Biochemist: The target is carbon monoxide dehydrogenase subunit G from Candidatus Sysuiplasma superficiale, or possibly one domain of it.

Its sequence is: MKFTGEFEVKADAGSVFDFLTDAHRMASLVPDVENMEVTESGDIRMTVRVGLSFIKGRFNLRMRILNRIPKSHAEIQGNGSGSGSSVDFHGYCDISEEQGRSRVKWSADVTIGGLAATMGSRMVQNASEKYIAQLVESFRKAFEK

The starting design, a 63-residue minibinder, is: MSLEEVIRLALSETKRVARHLVKSGAKKIEIEYDISEDEVRIEFDVEDPKGEPFTVDLPVPRN

How does it sit on the target?

Structural biologist: All the structures and effects here come from a predictive model, and real binding may differ. The binder's third strand pairs with a stretch of the target, with backbone hydrogen bonds from binder T55 to target K56 and from binder D57 to target F54. Along that strand, binder E52 forms a salt bridge with target R58, binder F54 rests on target S83 and G84, and binder L58 lies against target M119.

The binder's first helix meets a helical part of the target. Binder R16 hydrogen-bonds to the backbone of target T118, while binder H20 lies against target G114, L115 and T118 and hydrogen-bonds to the L115 backbone.

Biochemist: How does binding shift, if at all, with L21H in the binder's first helix?

Structural biologist: It is predicted to shift sharply downward. Binder L21 only grazes target L115, yet with histidine there the model cannot place the binder with confidence. A polar ring probably suits this greasy spot poorly, and it may also upset the binder's own packing. We keep the starting design.

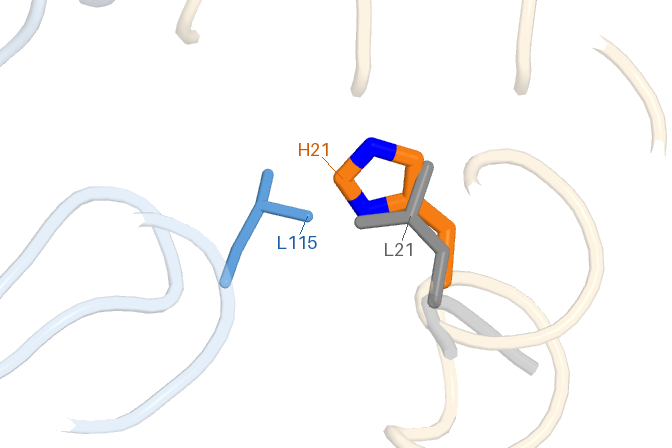
Binder substitution L21H beside target L115, with the old side chain gray, the new one orange and target residues blue. These views use one predicted model apiece and draw its polar contacts as dashes; some don't hold up in repeat predictions, and the text doesn't count them.

Biochemist: Is D57F, in the third strand, harmful or helpful to the complex?

Structural biologist: Helpful, the model predicts. The aspartate offers just its backbone hydrogen bond to target F54. Phenylalanine keeps that bond and also lays its ring against target F54 and K56, whose aromatic ring and long aliphatic stem are natural partners for it. Nearby, binder V56 gains contact with target M119, and binder P59 with target M123. The added nonpolar contact likely explains the gain, and this becomes the best design so far.

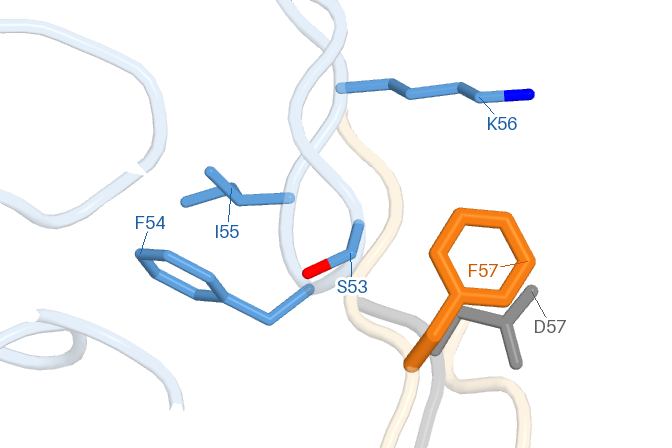
Binder substitution D57F with target S53, F54, I55 and K56.

Biochemist: Would a variant with R41P, in the second strand, outcompete that design for the target?

Structural biologist: No, it would be expected to lose. Binder R41 merely brushes target S53, and proline makes no lasting contact. Binder F54 picks up target I55, but the design still does worse. Proline lacks a backbone amide hydrogen and fits badly in most strands, so I suspect it disturbs the binder's sheet. R41 stays.

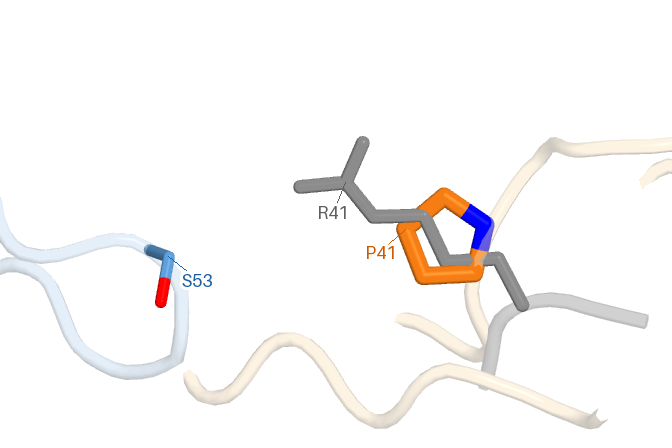
Binder substitution R41P near target S53.

Biochemist: Would V17I in the helix, together with V56L in the third strand, strengthen the binder's grip?

Structural biologist: Yes, the pair strengthens predicted binding. Binder V17 skims target L115, whereas I17 skims target T118 and M119. Binder V56 sits against target L115 and M119, whereas L56 sits against target I55 and M119. Binder H20 loses its packing on target L115. Slightly larger hydrophobic side chains may fill the space between the proteins better, though I cannot say which substitution is responsible. Both carry forward in the new best design so far.

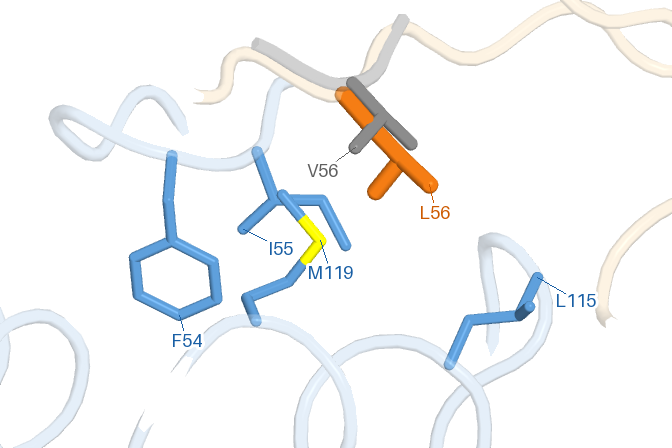
Binder substitution V56L with target F54, I55, L115 and M119.

Biochemist: Which way does binding move with F57E?

Structural biologist: Steeply downward, in the prediction. In the best design so far, binder F57 covers target S53, F54 and K56. Glutamate retains only the backbone hydrogen bond to target F54. Binder H20 and L56 regain target L115, and L56 also reaches target F54, but that does not compensate. With aspartate and glutamate both doing worse than phenylalanine, this position seems to want a nonpolar surface more than a negative charge, despite the target lysine nearby. We keep F57.

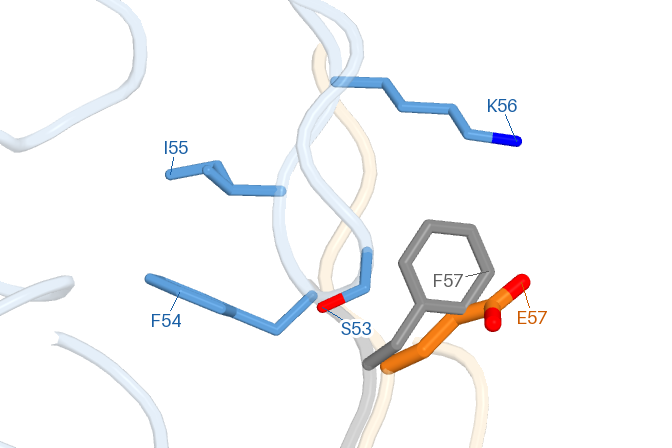
Binder substitution F57E with target S53, F54, I55 and K56.

Biochemist: Does I7V, early in the first helix, help or harm?

Structural biologist: Neither; it is predicted to be roughly neutral. Neither side chain makes steady contact with the target, and the binder appears to tolerate losing a methyl group here. The substitution is not carried forward.

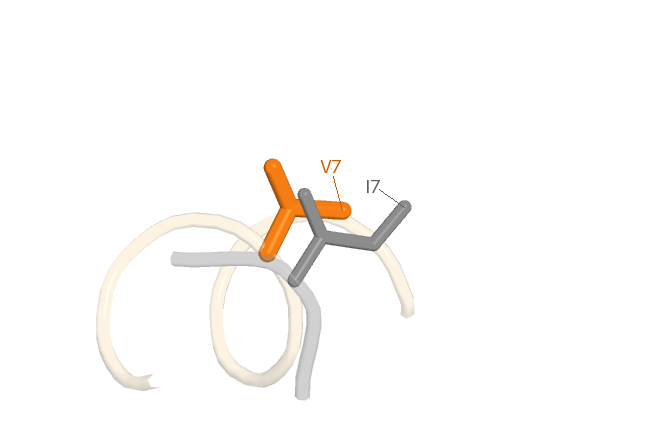
Binder substitution I7V, with no target residue close enough to be drawn.

Biochemist: Would an E52K variant outcompete the best design so far?

Structural biologist: No, the model suggests it would lose. Binder E52 forms the salt bridge with target R58, and lysine finds no steady partner. Reversing the charge removes an attraction and puts a positive group near the arginine, which is the likely cost. E52 stays.

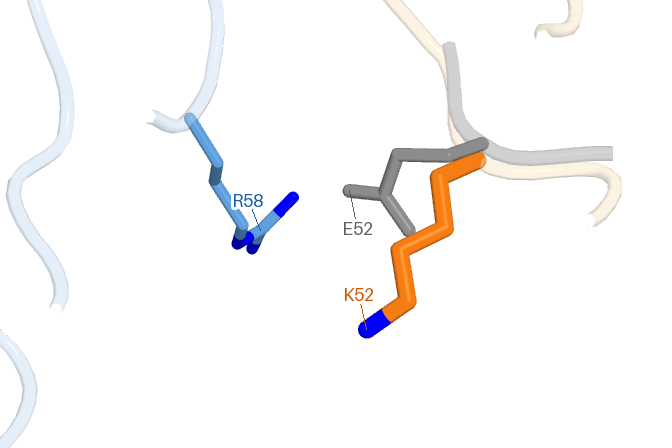
Binder substitution E52K with target R58.

Biochemist: Would R16H tighten the binder's hold?

Structural biologist: No, it weakens the predicted hold. The long arginine at binder position 16 reaches the backbone of target T118 and hydrogen-bonds to it, while histidine only just reaches that residue. Binder L56 also loses its contact with target M119. Histidine is probably too short to make the same bond, so we keep R16.

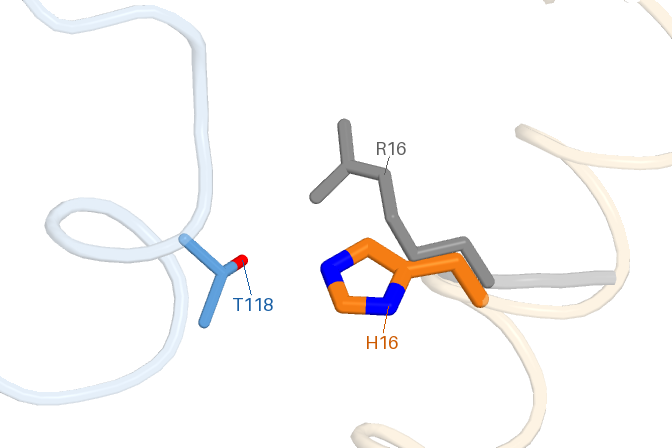
Binder substitution R16H with target T118.

Biochemist: What happens to binding with S36D, in one of the binder's loops?

Structural biologist: It is predicted to fall a long way, and the model no longer settles on a reliable pose. Binder S36 has no steady contact with the target, so the contacts do not explain this. The next residues in the binder are E37, D38 and E39, and another negative charge might destabilize the loop, but that is a guess. S36 stays.

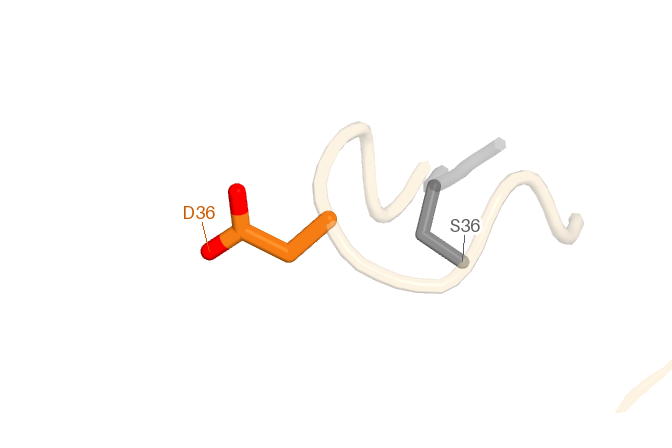
Binder substitution S36D laid onto the earlier design's pose, with no target residue close enough to be drawn.

Biochemist: Is T55I good or bad for the complex?

Structural biologist: Neither, as modelled. Binder position 55 hydrogen-bonds to target K56 backbone to backbone, and isoleucine does so just as threonine does. Both are branched at the beta carbon and suit a strand, and the swap adds no contact. We keep T55.

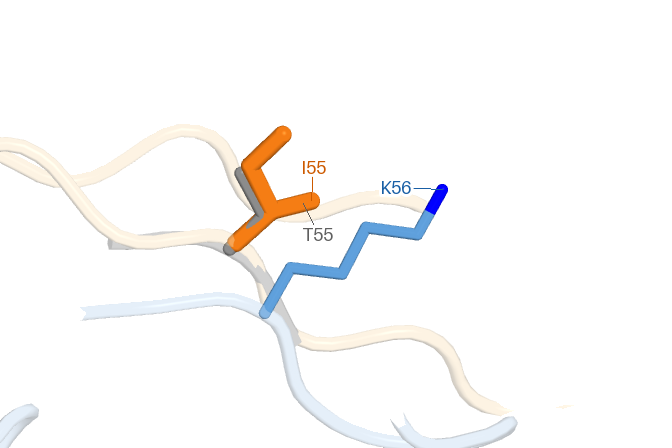
Binder substitution T55I with target K56.

Biochemist: Would L21I win out over the best design so far?

Structural biologist: Yes, it is predicted to. By this stage binder L21 rests against target L115, and isoleucine does too, so the differences lie around it. Binder I17 now settles onto target T118 and binder L56 onto target L115, while binder F57 loses its contact with target K56. My inference is that the different branching keeps the position hydrophobic while letting its neighbors seat more snugly. This becomes the best design so far.

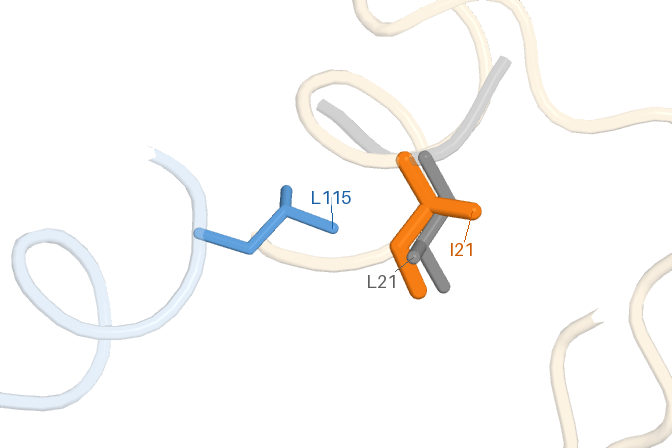
Binder substitution L21I with target L115.

Biochemist: Would H20A combined with T55E strengthen the grip?

Structural biologist: No, predicted binding stays roughly where it is. Binder H20 leans on target T118, while alanine only lightly touches target L115 and T118. Binder E55 preserves the backbone bond to target K56. The histidine ring may be dispensable, although the substitutions could be offsetting each other. Neither is kept.

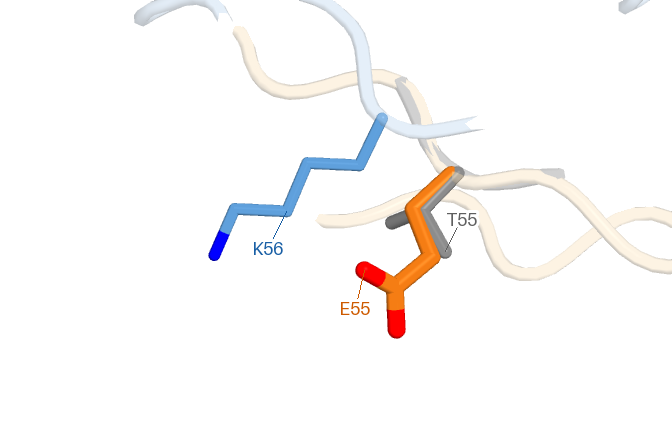
Binder substitution T55E with target K56, in the design that also carries H20A.

Biochemist: Does binding shift with T55E alone?

Structural biologist: It shows no real shift in the prediction. The backbone bond to target K56 persists, and binder F57 regains contact with that lysine, but no salt bridge appears from the glutamate. Threonine, isoleucine and glutamate perform alike, which suggests that binder position 55 contributes mainly its backbone. It also suggests that H20A costs little in the previous design. T55 stays.

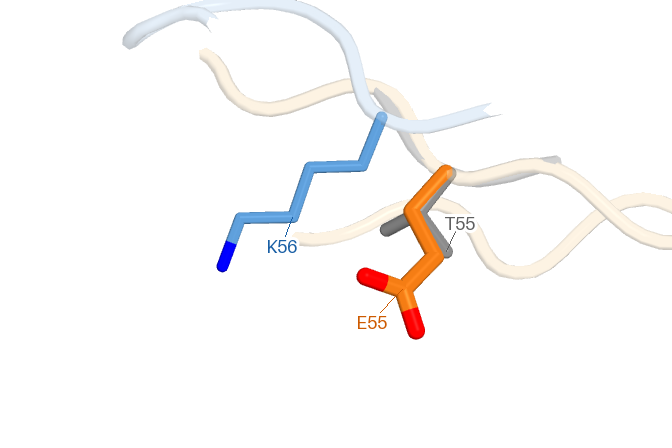
Binder substitution T55E with target K56.

Biochemist: Are K15E and K23R together harmful or helpful?

Structural biologist: Neither; the pair is expected to be about neutral. Both positions are in the binder's first helix, and neither holds a contact with the target before or after. Even the charge reversal at 15 seems tolerated in this pairing, in contrast to the one at 52, where there is a partner to lose. We keep both lysines.

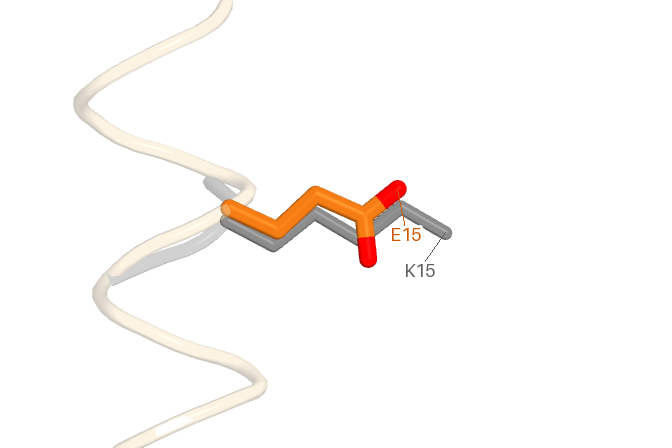
Binder substitution K15E, with no target residue close enough to be drawn.

Biochemist: Would V6L give the binder a competitive edge?

Structural biologist: Plausibly not; the two designs look evenly matched in the model. Binder position 6 is near the start of the helix and does not engage the target as either valine or leucine. Leucine generally favors helices more, but no benefit shows here, so V6 stays.

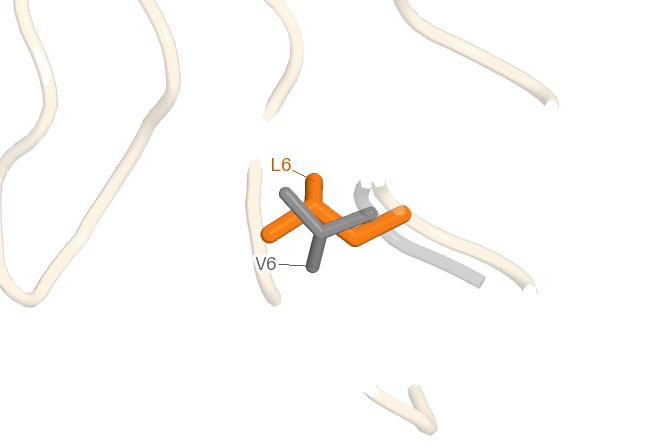
Binder substitution V6L, with no target residue close enough to be drawn.

Biochemist: Would T55E together with L58S improve the hold on the target?

Structural biologist: No, the predicted hold is far weaker. Binder E55 keeps the backbone bond and also lies against target K56. But where binder L58 presses on target M119, the small, polar serine hardly reaches it. Binder L56 loses target M119 as well, and binder I17 loses its packing on target T118. Since T55E alone is about neutral on the same design, L58S is the likely cause, probably because it loosens the hydrophobic cluster around the methionine. Neither substitution is kept.

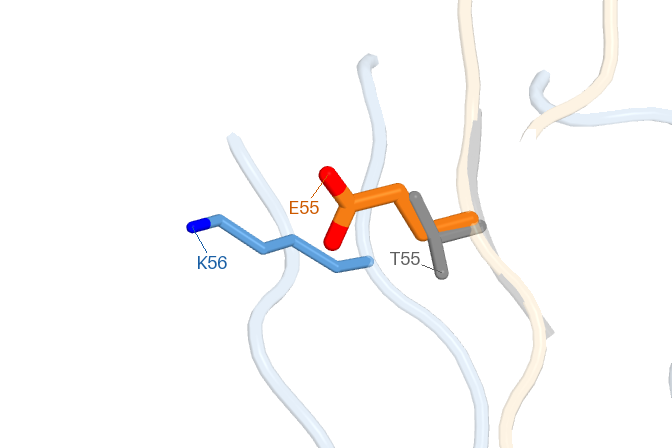
Binder substitution T55E with target K56, in the design that also carries L58S.

Biochemist: How does binding respond to I21E?

Structural biologist: It is predicted to drop sharply. Binder I21 sits against target L115, and with glutamate there the model finds no convincing placement for the binder. Burying a charge beside a leucine is costly. Histidine also does badly here, while leucine and isoleucine both support a complex, so the position appears to need an aliphatic side chain. I21 stays.

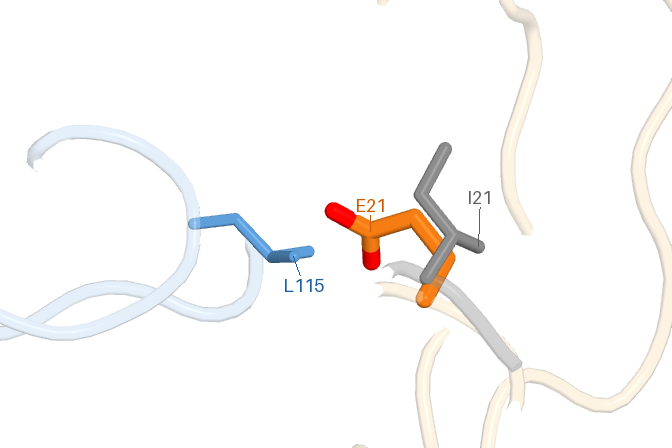
Binder substitution I21E laid onto the earlier design's pose, with target L115.

Biochemist: Does K23R on its own help or hurt?

Structural biologist: Neither, by the prediction. It exchanges one long, positive side chain for another at a binder position with no steady target contact either way. It is not carried forward.

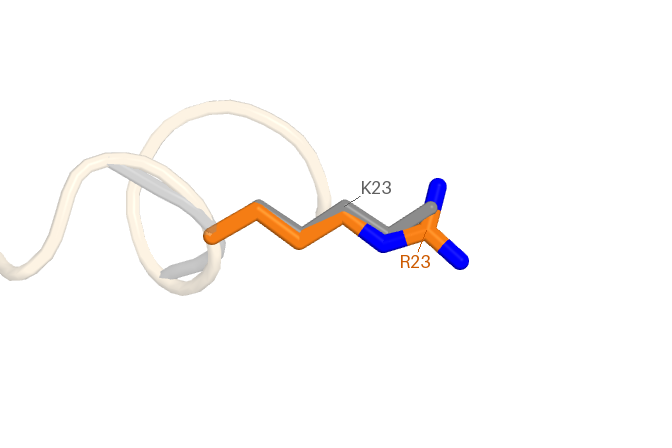
Binder substitution K23R, with no target residue close enough to be drawn.

Biochemist: Which design is best overall?

Structural biologist: The one carrying V17I, L21I, V56L and D57F. It is predicted to bind far better than the starting design, and the model is confident about its interface.

Its sequence is: MSLEEVIRLALSETKRIARHIVKSGAKKIEIEYDISEDEVRIEFDVEDPKGEPFTLFLPVPRN

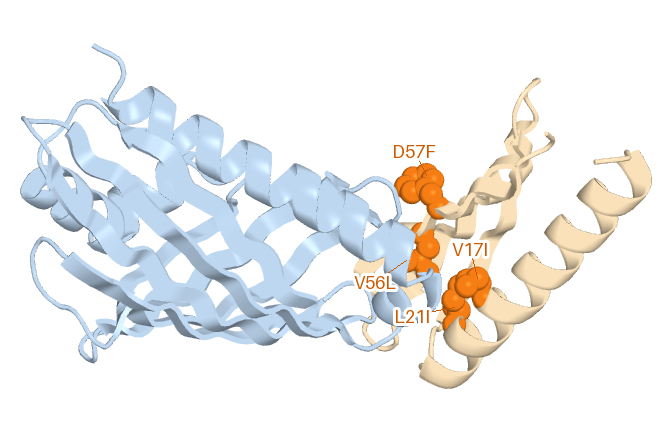
The whole final complex, with the target pale blue, the binder pale orange and the side chains that differ from the start shown as orange spheres.

Biochemist: So what does this target want from a binder?

Structural biologist: The predictions favor a strand paired with the target's backbone, next to close hydrophobic packing around target L115 and M119. Binder positions 55 and 57 supply the backbone bonds. Position 55 accepts varied side chains, while 57 does best with an aromatic ring over target F54. Leucine suits 58, against target M119, and isoleucine suits 21, against target L115. Binder I17 and L56, favored as a pair, fill in against target T118, I55, L115 and M119.

At the edges, the predictions favor a negative charge at binder 52 for target R58, and a long hydrogen-bond donor such as arginine at binder 16 for the backbone of target T118. Binder H20 touches the target but seems replaceable. Binder S24, F54 and P59 also make contact, though their substitution is untested.

The model disfavors polar or charged residues at binder 21, acids at 57, serine at 58, lysine at 52 and histidine at 16. It also disfavors proline at 41 and aspartate at 36, even though those positions have little or no contact with the target. The substitutions tried at 6, 7, 15 and 23 make little predicted difference.